Single and paired changes in a nanobody against an archaeal KH domain protein

The target was a KH type-2 domain-containing protein from Archaea: MDRTLDMKFIRYINLFERITRVRTQHCFSYNAAVVFLVNKSEIARAIGESGKNIKKISQILEKKVKIIPCPSGPEDIHKFISDITYPIKFKSIGLKDDCLTINAGMQSRAALIGRDKLRLNEMKEILQQYFGIKELKIA

The starting nanobody (both chains numbered sequentially): QLQLVESGGGLVQAGGSMRLSCAASGTPRIVYMGWHRQAPGKQRELVAKILGDLTSYDDSVKGRFTISRDNTKNTVYLQMNSLKVEDTAVYYCAARPFGPNGKYYWGQGTQVTVSS

Backbone model:
């Protein structure tokens, strides 16, 4: 759960680094897009002039591509989630007993949960793997 | 490698106050910092944690303990007020780096003893 997922993302990372000449060790999927994390100082280089790198990667992968800054510390969790969910917005986040709550409001809640809870489960996995958050709710 | 250095423990009378500090040094992007404690004969339990501006407390310390962070020093603090004998424990700082398969790093612990 497994080696197939690892091999796919390794191939994505190799393609990304070949095209952008920017290193990343962090790649995951969200909302049918592939998300690459890079150091903030390298975002512009990774995107390329007029978005040429992101467009080329997207064309080869046949997927939407996002390039977002890698979090520097825990203070970046709100921005990290916001960058992943963009253009879907939310009001705030809260934490109680290892459960993170995204306060979305009526118009965004369904979008953040997604059909069959797909987006909710994707975000839960990302936050669990990268931040160690055990539970996620969208309110 | 992530290393955690705790300070501030000792003996205090019930009703008193004490401040613990934990400085993190070494490698990268720490996304979790928190305090746990272990009383004699009990399992280690979460006391307080901080994730950005978000804080969480065990019910037994809520209102008495405050966790805070100095982002410029990678240091977390635990201000303990209105201390009770039942707060007697070894207090451990914990931290977790950003990234998949991140593991928790622990300090060596500092003894807090609350006497009546």
């Amino acid at each position: 759960m497994d080696r197939t997922l690892d091999m796919k993302f390794i191939r994505y990372i190799n393609l990304f680094e070949r095209i952008t000449r920017v290193r990343t060790q962090h790649c995951f999927s969200y909302n049918a897009a592939v998300v690459f994390l890079v150091n903030k100082s390298e975002i512009a280089r990774a995107i390329g002039e007029s978005g040429k790198n992101i467009k080329k990667i997207s064309q080869i992968l046949e997927k939407k591509v996002k390039i977002i800054p890698c979090p520097s510390g825990p203070e970046d969790i709100h921005k990290f989630i916001s960058d992943i969910t963009y253009p879907i917005k939310f009001k705030s986040i809260g934490l109680k007993d290892d459960c993170l709550t995204i306060n979305a409001g009526m118009q965004s809640r369904a979008a953040l949960i997604g059909r069959d809870k797909l987006r909710l489960n994707e975000m839960k996995e990302i936050l669990q793997q990268y931040f160690g958050i055990k539970e996620l709710k969208i309110a | 490698q992530l290393q955690l250095v705790e300070s501030g423990g000792g003996l205090v009378q019930a009703g008193g106050s004490m401040r613990l500090s934990c400085a993190a040094s070494g490698t990268p992007r720490i996304v979790y910092m928190g305090w746990h404690r272990q009383a004699p004969g009990k399992q280690r339990e979460l006391v307080a944690k901080i994730l950005g501006d978000l804080t969480s407390y065990d019910d037994s310390v809520k209102g008495r303990f405050t966790i805070s962070r100095d982002n410029t020093k990678n240091t977390v603090y635990l201000q303990m007020n209105s201390l009770k004998v039942e707060d007697t424990a070894v207090y451990y700082c914990a931290a977790r780096p950003f990234g998949p398969n991140g593991k928790y790093y622990w300090g060596q612990g500092t003894q807090v003893t609350v006497s009546s």

All structures and effects on binding were computed, not measured, and reflect how a structure prediction model judged the interface.

In round 1, variant I30D showed a predicted loss in affinity and was dropped. Ile30, in CDR1, had only grazed the target's Ser72, Gly73 and Pro74, but with Asp30 the nanobody could not be placed reliably. A negative charge may have been unwelcome beside these uncharged residues.

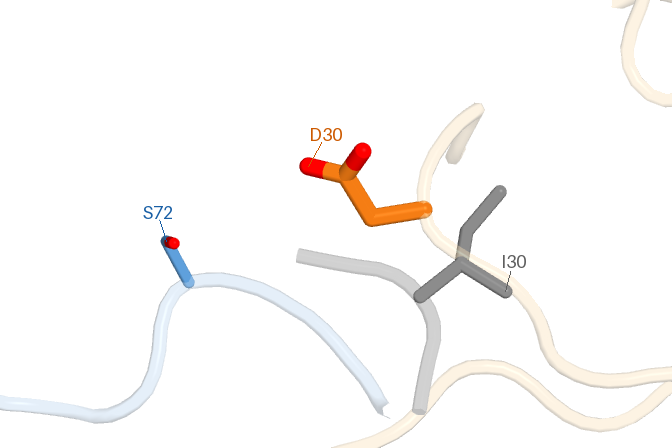
I30D beside target Ser72, with the old side chain in gray, the new one in orange and target residues in blue. Dashes in these pictures mark polar contacts in a single prediction; some don't hold up in repeat predictions, and the text doesn't count them.

With R96N in round 2, predicted binding suffered, and the starting design remained the current lead. Arg96, in CDR3, had hydrogen-bonded to the backbone of target Gln129 and Tyr130 and rested against Phe131 and Gly132. Asn96, probably too short to do the same, made a backbone hydrogen bond to target His26 in a different pose.

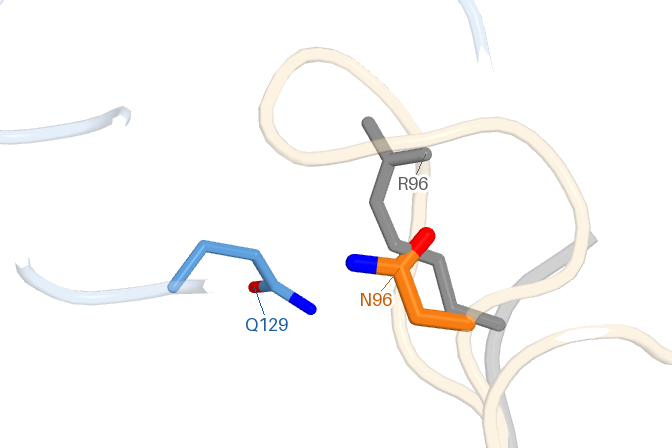
R96N and target Gln129, with the old binder laid onto the new pose.

What R29I did in round 3 was improve predicted binding, and it was kept. In CDR1, Arg29 had hydrogen-bonded to target Asn39 and the Pro71 backbone while lying along Cys70 to Ser72. Ile29 simply leaned on target Ser72 and Gly73. Also lost were the binder's Gly52 backbone bond to Pro74, its Arg69 salt bridge to Glu75 and its Phe98 contact with His26, so the contacts did not explain the gain.

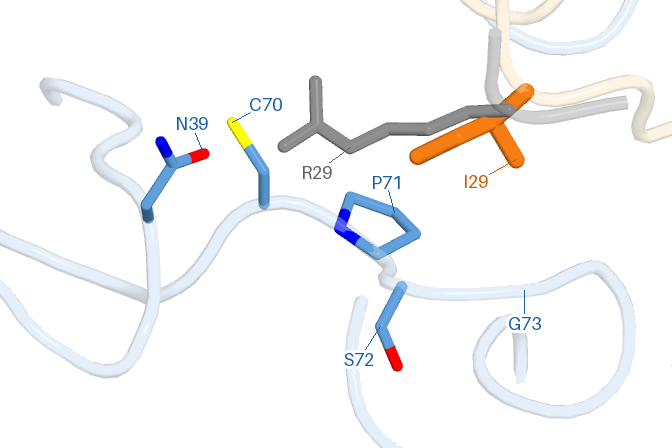
R29I with target Asn39 and Cys70 to Gly73.

Round 4 paired V31A with Y32N in CDR1, for a predicted gain in affinity, and both were carried forward. Ala31 sat against target Phe131 as valine had. Tyr32 had lacked a steady partner, whereas Asn32 hydrogen-bonded to the Phe131 backbone. A closer fit there may have outweighed losses elsewhere, including the bond from the binder's Arg96 to target Tyr130, though this round could not divide the credit.

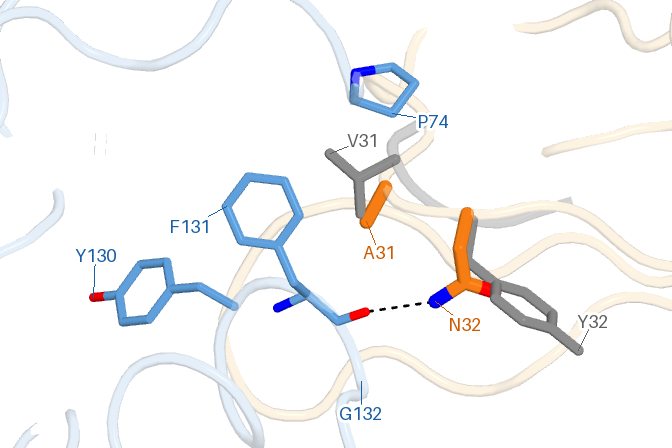
V31A and Y32N with target Pro74, Tyr130, Phe131 and Gly132.

With G52A in round 5, predicted binding was about the same, and the change was set aside. In CDR2, the added methyl group turned a glancing touch on target Pro74 and Glu75 into packing, apparently too little to matter here.

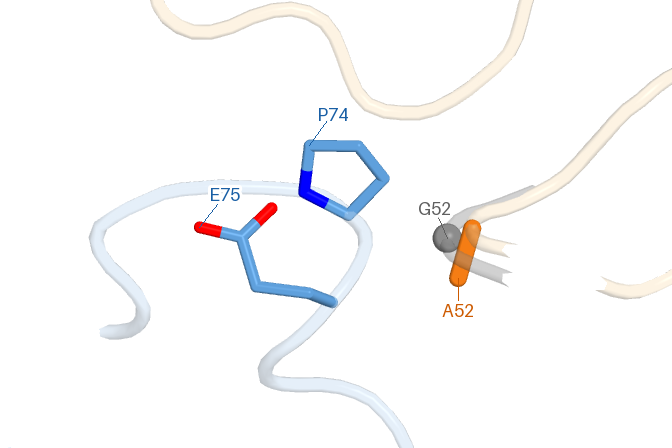
G52A beside target Pro74 and Glu75.

In round 6, I29K did essentially nothing to predicted binding, so Ile29 stayed. Lys29 preserved the packing against target Ser72 and added a hydrogen bond to its backbone, while the binder's Arg96 came away from target Phe131. Lysine's hydrocarbon stem may have stood in for isoleucine.

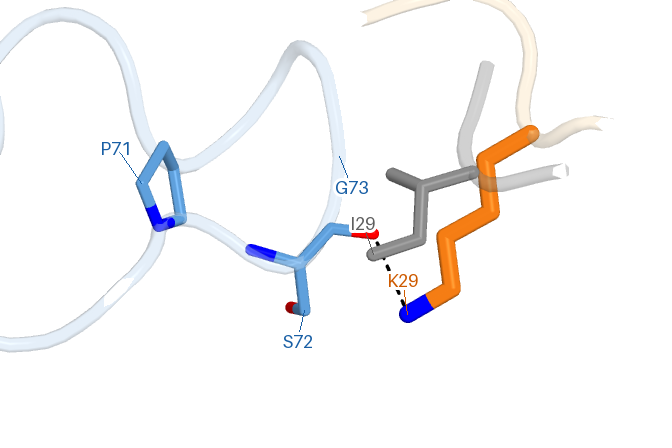
I29K with target Pro71, Ser72 and Gly73.

Variant P97A, in round 7, gave a computed gain in affinity and became the current lead. This CDR3 position only brushed target Tyr130 before and after, and the neighbouring Arg96 lost its packing against target Phe131. The contacts offered no explanation, though removing proline's ring may have let the loop settle more comfortably.

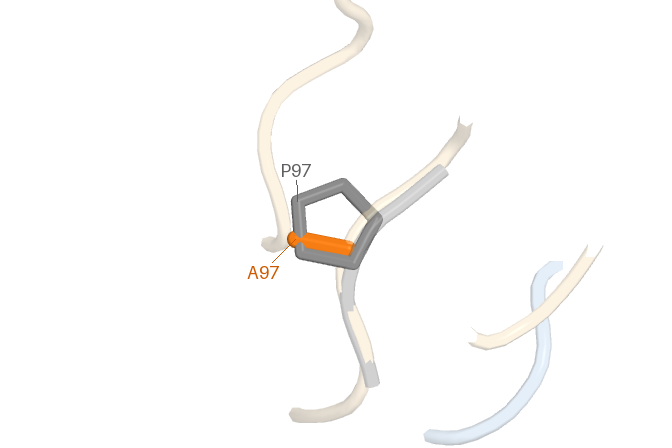
P97A, with no target residue close enough to be drawn.

As for T55I in round 8, predicted binding was largely unaffected, and the change was not kept. Threonine and isoleucine at this CDR2 position both just skimmed target Leu95, so the extra hydrophobic surface probably found little to cover.

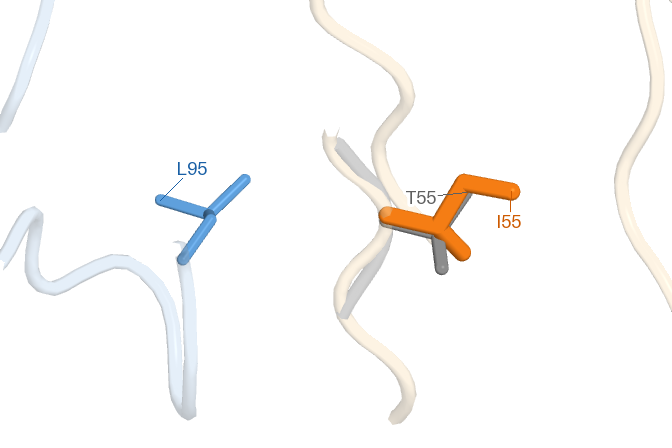
T55I near target Leu95.

What A31L and N32W did together in round 9 was sharply reduce predicted binding, and both were discarded. Leu31 reached beyond target Phe131 to Pro71, Gly73 and Pro74, and Trp32 retained the hydrogen bond to the Phe131 backbone. The binder's Arg96 traded its bond to target Gln128 for one to Tyr130. Despite the added contacts, either larger side chain may have crowded the site.

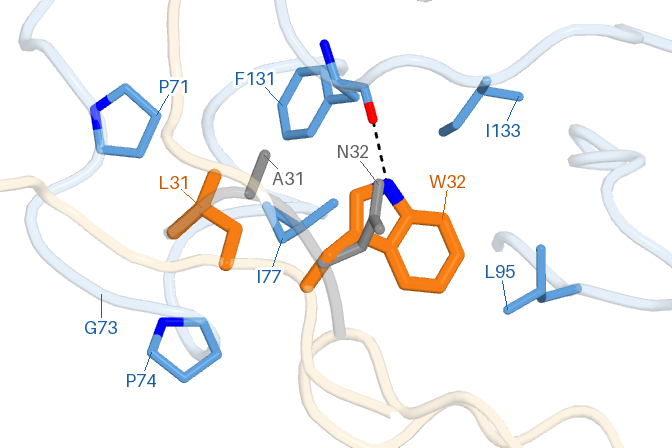
A31L and N32W among target residues including Pro71, Gly73, Pro74 and Phe131.

In round 10, variant Y57I showed no real change in predicted affinity, and the current lead stood. Tyr57, in CDR2, had scarcely reached target Asp97 and Ile57 made no lasting contact, so there seemed little to lose.

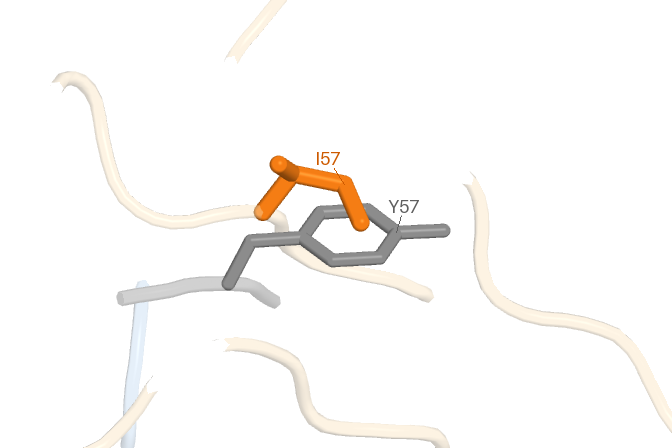
Y57I, with no target residue near enough to show.

With R96I in round 11, modelled binding suffered badly, and arginine was retained. Ile96 still lay against target Gly132, but its side chain could not replace the hydrogen bonds to the Gln128 and Gln129 backbone. A new contact between the binder's Leu46 and target Asp98 did not compensate. Together with R96N, this suggested a need for both reach and hydrogen-bond donors.

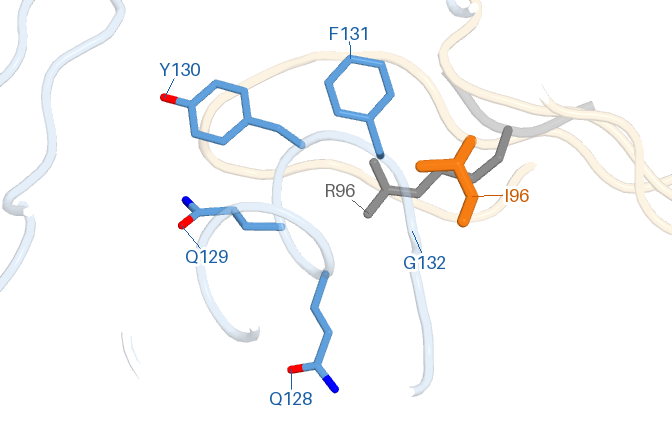
R96I with target Gln128 to Gly132.

In round 12, L51D with Y104W greatly reduced predicted binding, and neither was kept. Leu51, in CDR2, had nestled against target Ile77 and Ile133, while Tyr104, in CDR3, had only grazed target Gly132. The variant yielded no trustworthy pose. Putting a charge against two isoleucines was the likelier cause, but the changes were not tested apart.

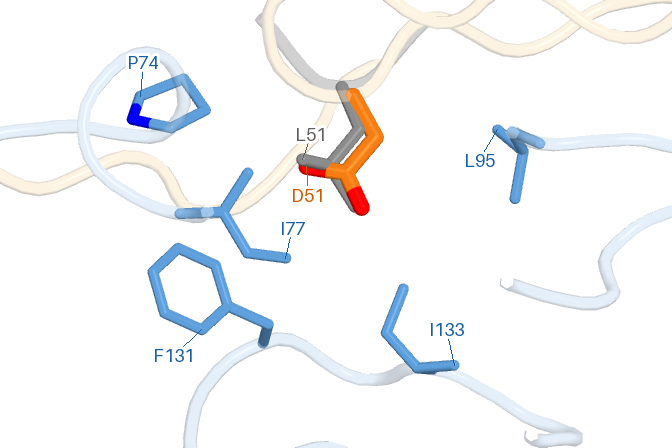
L51D laid onto the earlier design's pose, with target Pro74, Ile77, Leu95, Phe131 and Ile133.

Round 13 combined I30L and T55K, for a predicted loss in affinity, and the pair was dropped. Both positions stayed at the fringe, residue 30 by target Gly73 and Pro74 and residue 55 by target Leu95. The binder's Leu51 and Arg96 even gained contact with target Phe131, leaving the loss unexplained.

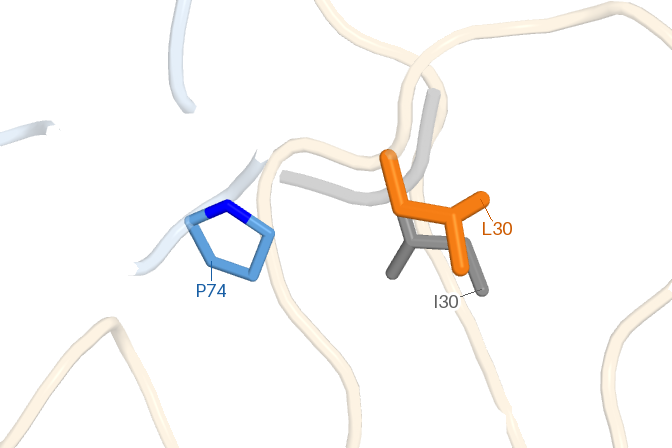
I30L near target Pro74.

As for N32E in round 14, predicted binding fell steeply, so Asn32 stayed. Glu32 lost the hydrogen bond to the backbone of target Phe131 and hardly touched that residue. Asparagine's amide can donate a hydrogen bond to a backbone carbonyl and a carboxylate cannot, which plausibly accounted for the fall.

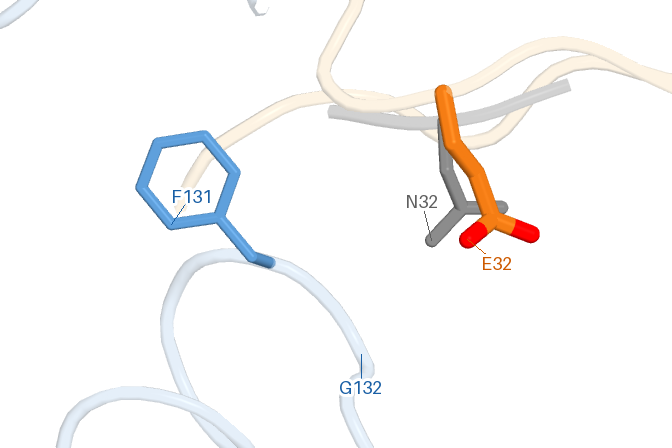
N32E with target Phe131 and Gly132.

What R96Y and P100L did in round 15 was severely weaken predicted binding, and both were rejected. In CDR3, Arg96 had bonded to the backbone of target Gln128 and Gln129, and Pro100 had rested on target Tyr130. The variant had no dependable placement. That fitted the earlier arginine replacements, although losing the proline may also have contributed.

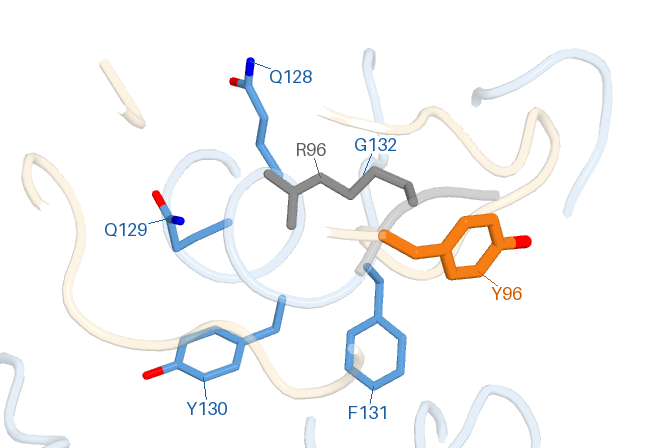
R96Y with target Gln128 to Gly132.

Variant A31V, in round 16, restored the original residue at a predicted cost in affinity, so alanine remained. Both met target Phe131, but with valine the binder's Leu51 lost touch with target Ile133, and new contacts from its Leu46 and Tyr104 did not make up for it. This isolated a benefit of Ala31, probably its small size.

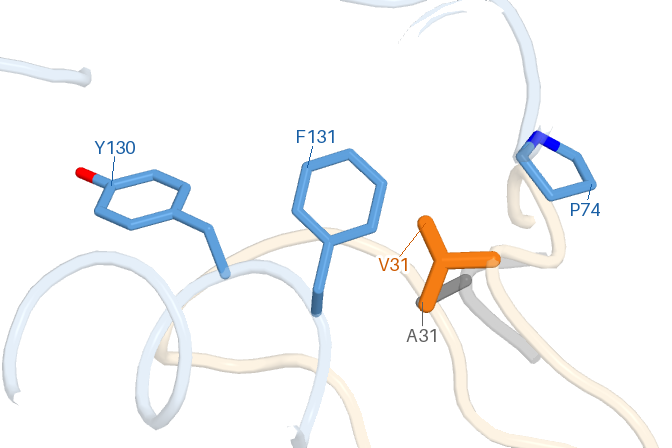
A31V with target Pro74, Tyr130 and Phe131.

With I29S in round 17, computed binding suffered heavily, and the current lead was unchanged. Ser29 barely reached target Ser72, where isoleucine had packed. Since lysine had matched isoleucine and arginine had done worse, the position seemed to favor hydrocarbon bulk without arginine's broad charged tip.

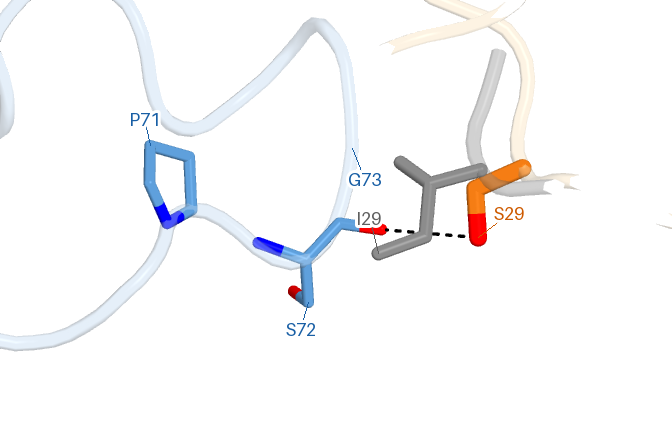
I29S with target Pro71, Ser72 and Gly73.

In round 18, G52A and T55I together improved predicted binding and were kept. Ala52 packed against target Pro74 and Glu75, which glycine had only brushed, while Ile55 still skimmed target Leu95. The binder's Phe98 gained contact with target Ser72 and Gly73 as its Ile29 drew away from Ser72. Neither change had helped alone, so they may have cooperated, although G52A had been tried only before P97A was present.

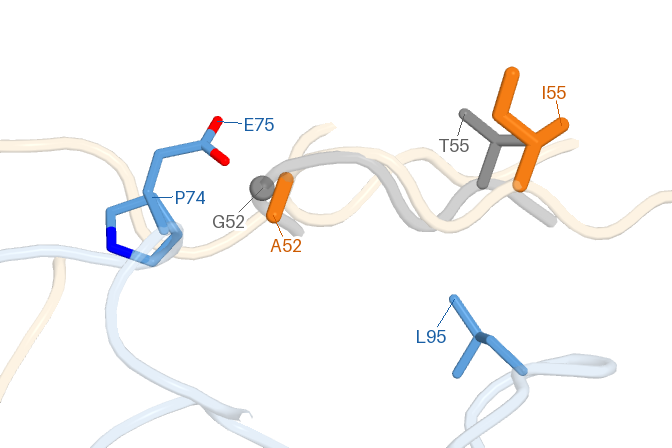
G52A and T55I with target Pro74, Glu75 and Leu95.

The best design carried R29I, V31A, Y32N, G52A, T55I and P97A, had a confidently modelled interface, and was predicted to bind far better than the start: QLQLVESGGGLVQAGGSMRLSCAASGTPIIANMGWHRQAPGKQRELVAKILADLISYDDSVKGRFTISRDNTKNTVYLQMNSLKVEDTAVYYCAARAFGPNGKYYWGQGTQVTVSS

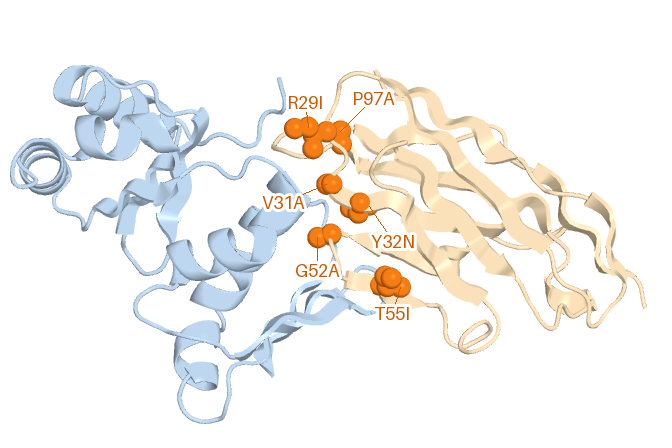
The whole final complex, with the target pale blue, the binder pale orange and side chains that differ from the start as orange spheres.

Overall, the predictions favored a binder that hydrogen-bonded to the target backbone from Gln128 to Phe131, using the long side chain of Arg96, the amide of Asn32 and the backbone of Gly99. Around these bonds they favored nonpolar packing: a small Ala31 on target Phe131, Phe98 and Pro100 on target Tyr130, Leu51 on target Ile77 and Ile133, and Leu54 along target Ile93 to Leu95. The binder's Lys49 and Arg69 formed salt bridges with target Asp98 and Glu75, though, like Leu54 and Phe98, they were never varied. At the binder's edge, the predictions preferred isoleucine or lysine at 29, alanine at 97, and Ala52 paired with Ile55.

They disfavored replacing the binder's Arg96, enlarging residue 31, shrinking residue 29 to serine, and placing acidic side chains at 30, 32 and probably 51. Extra contacts alone were a poor guide to better predicted binding.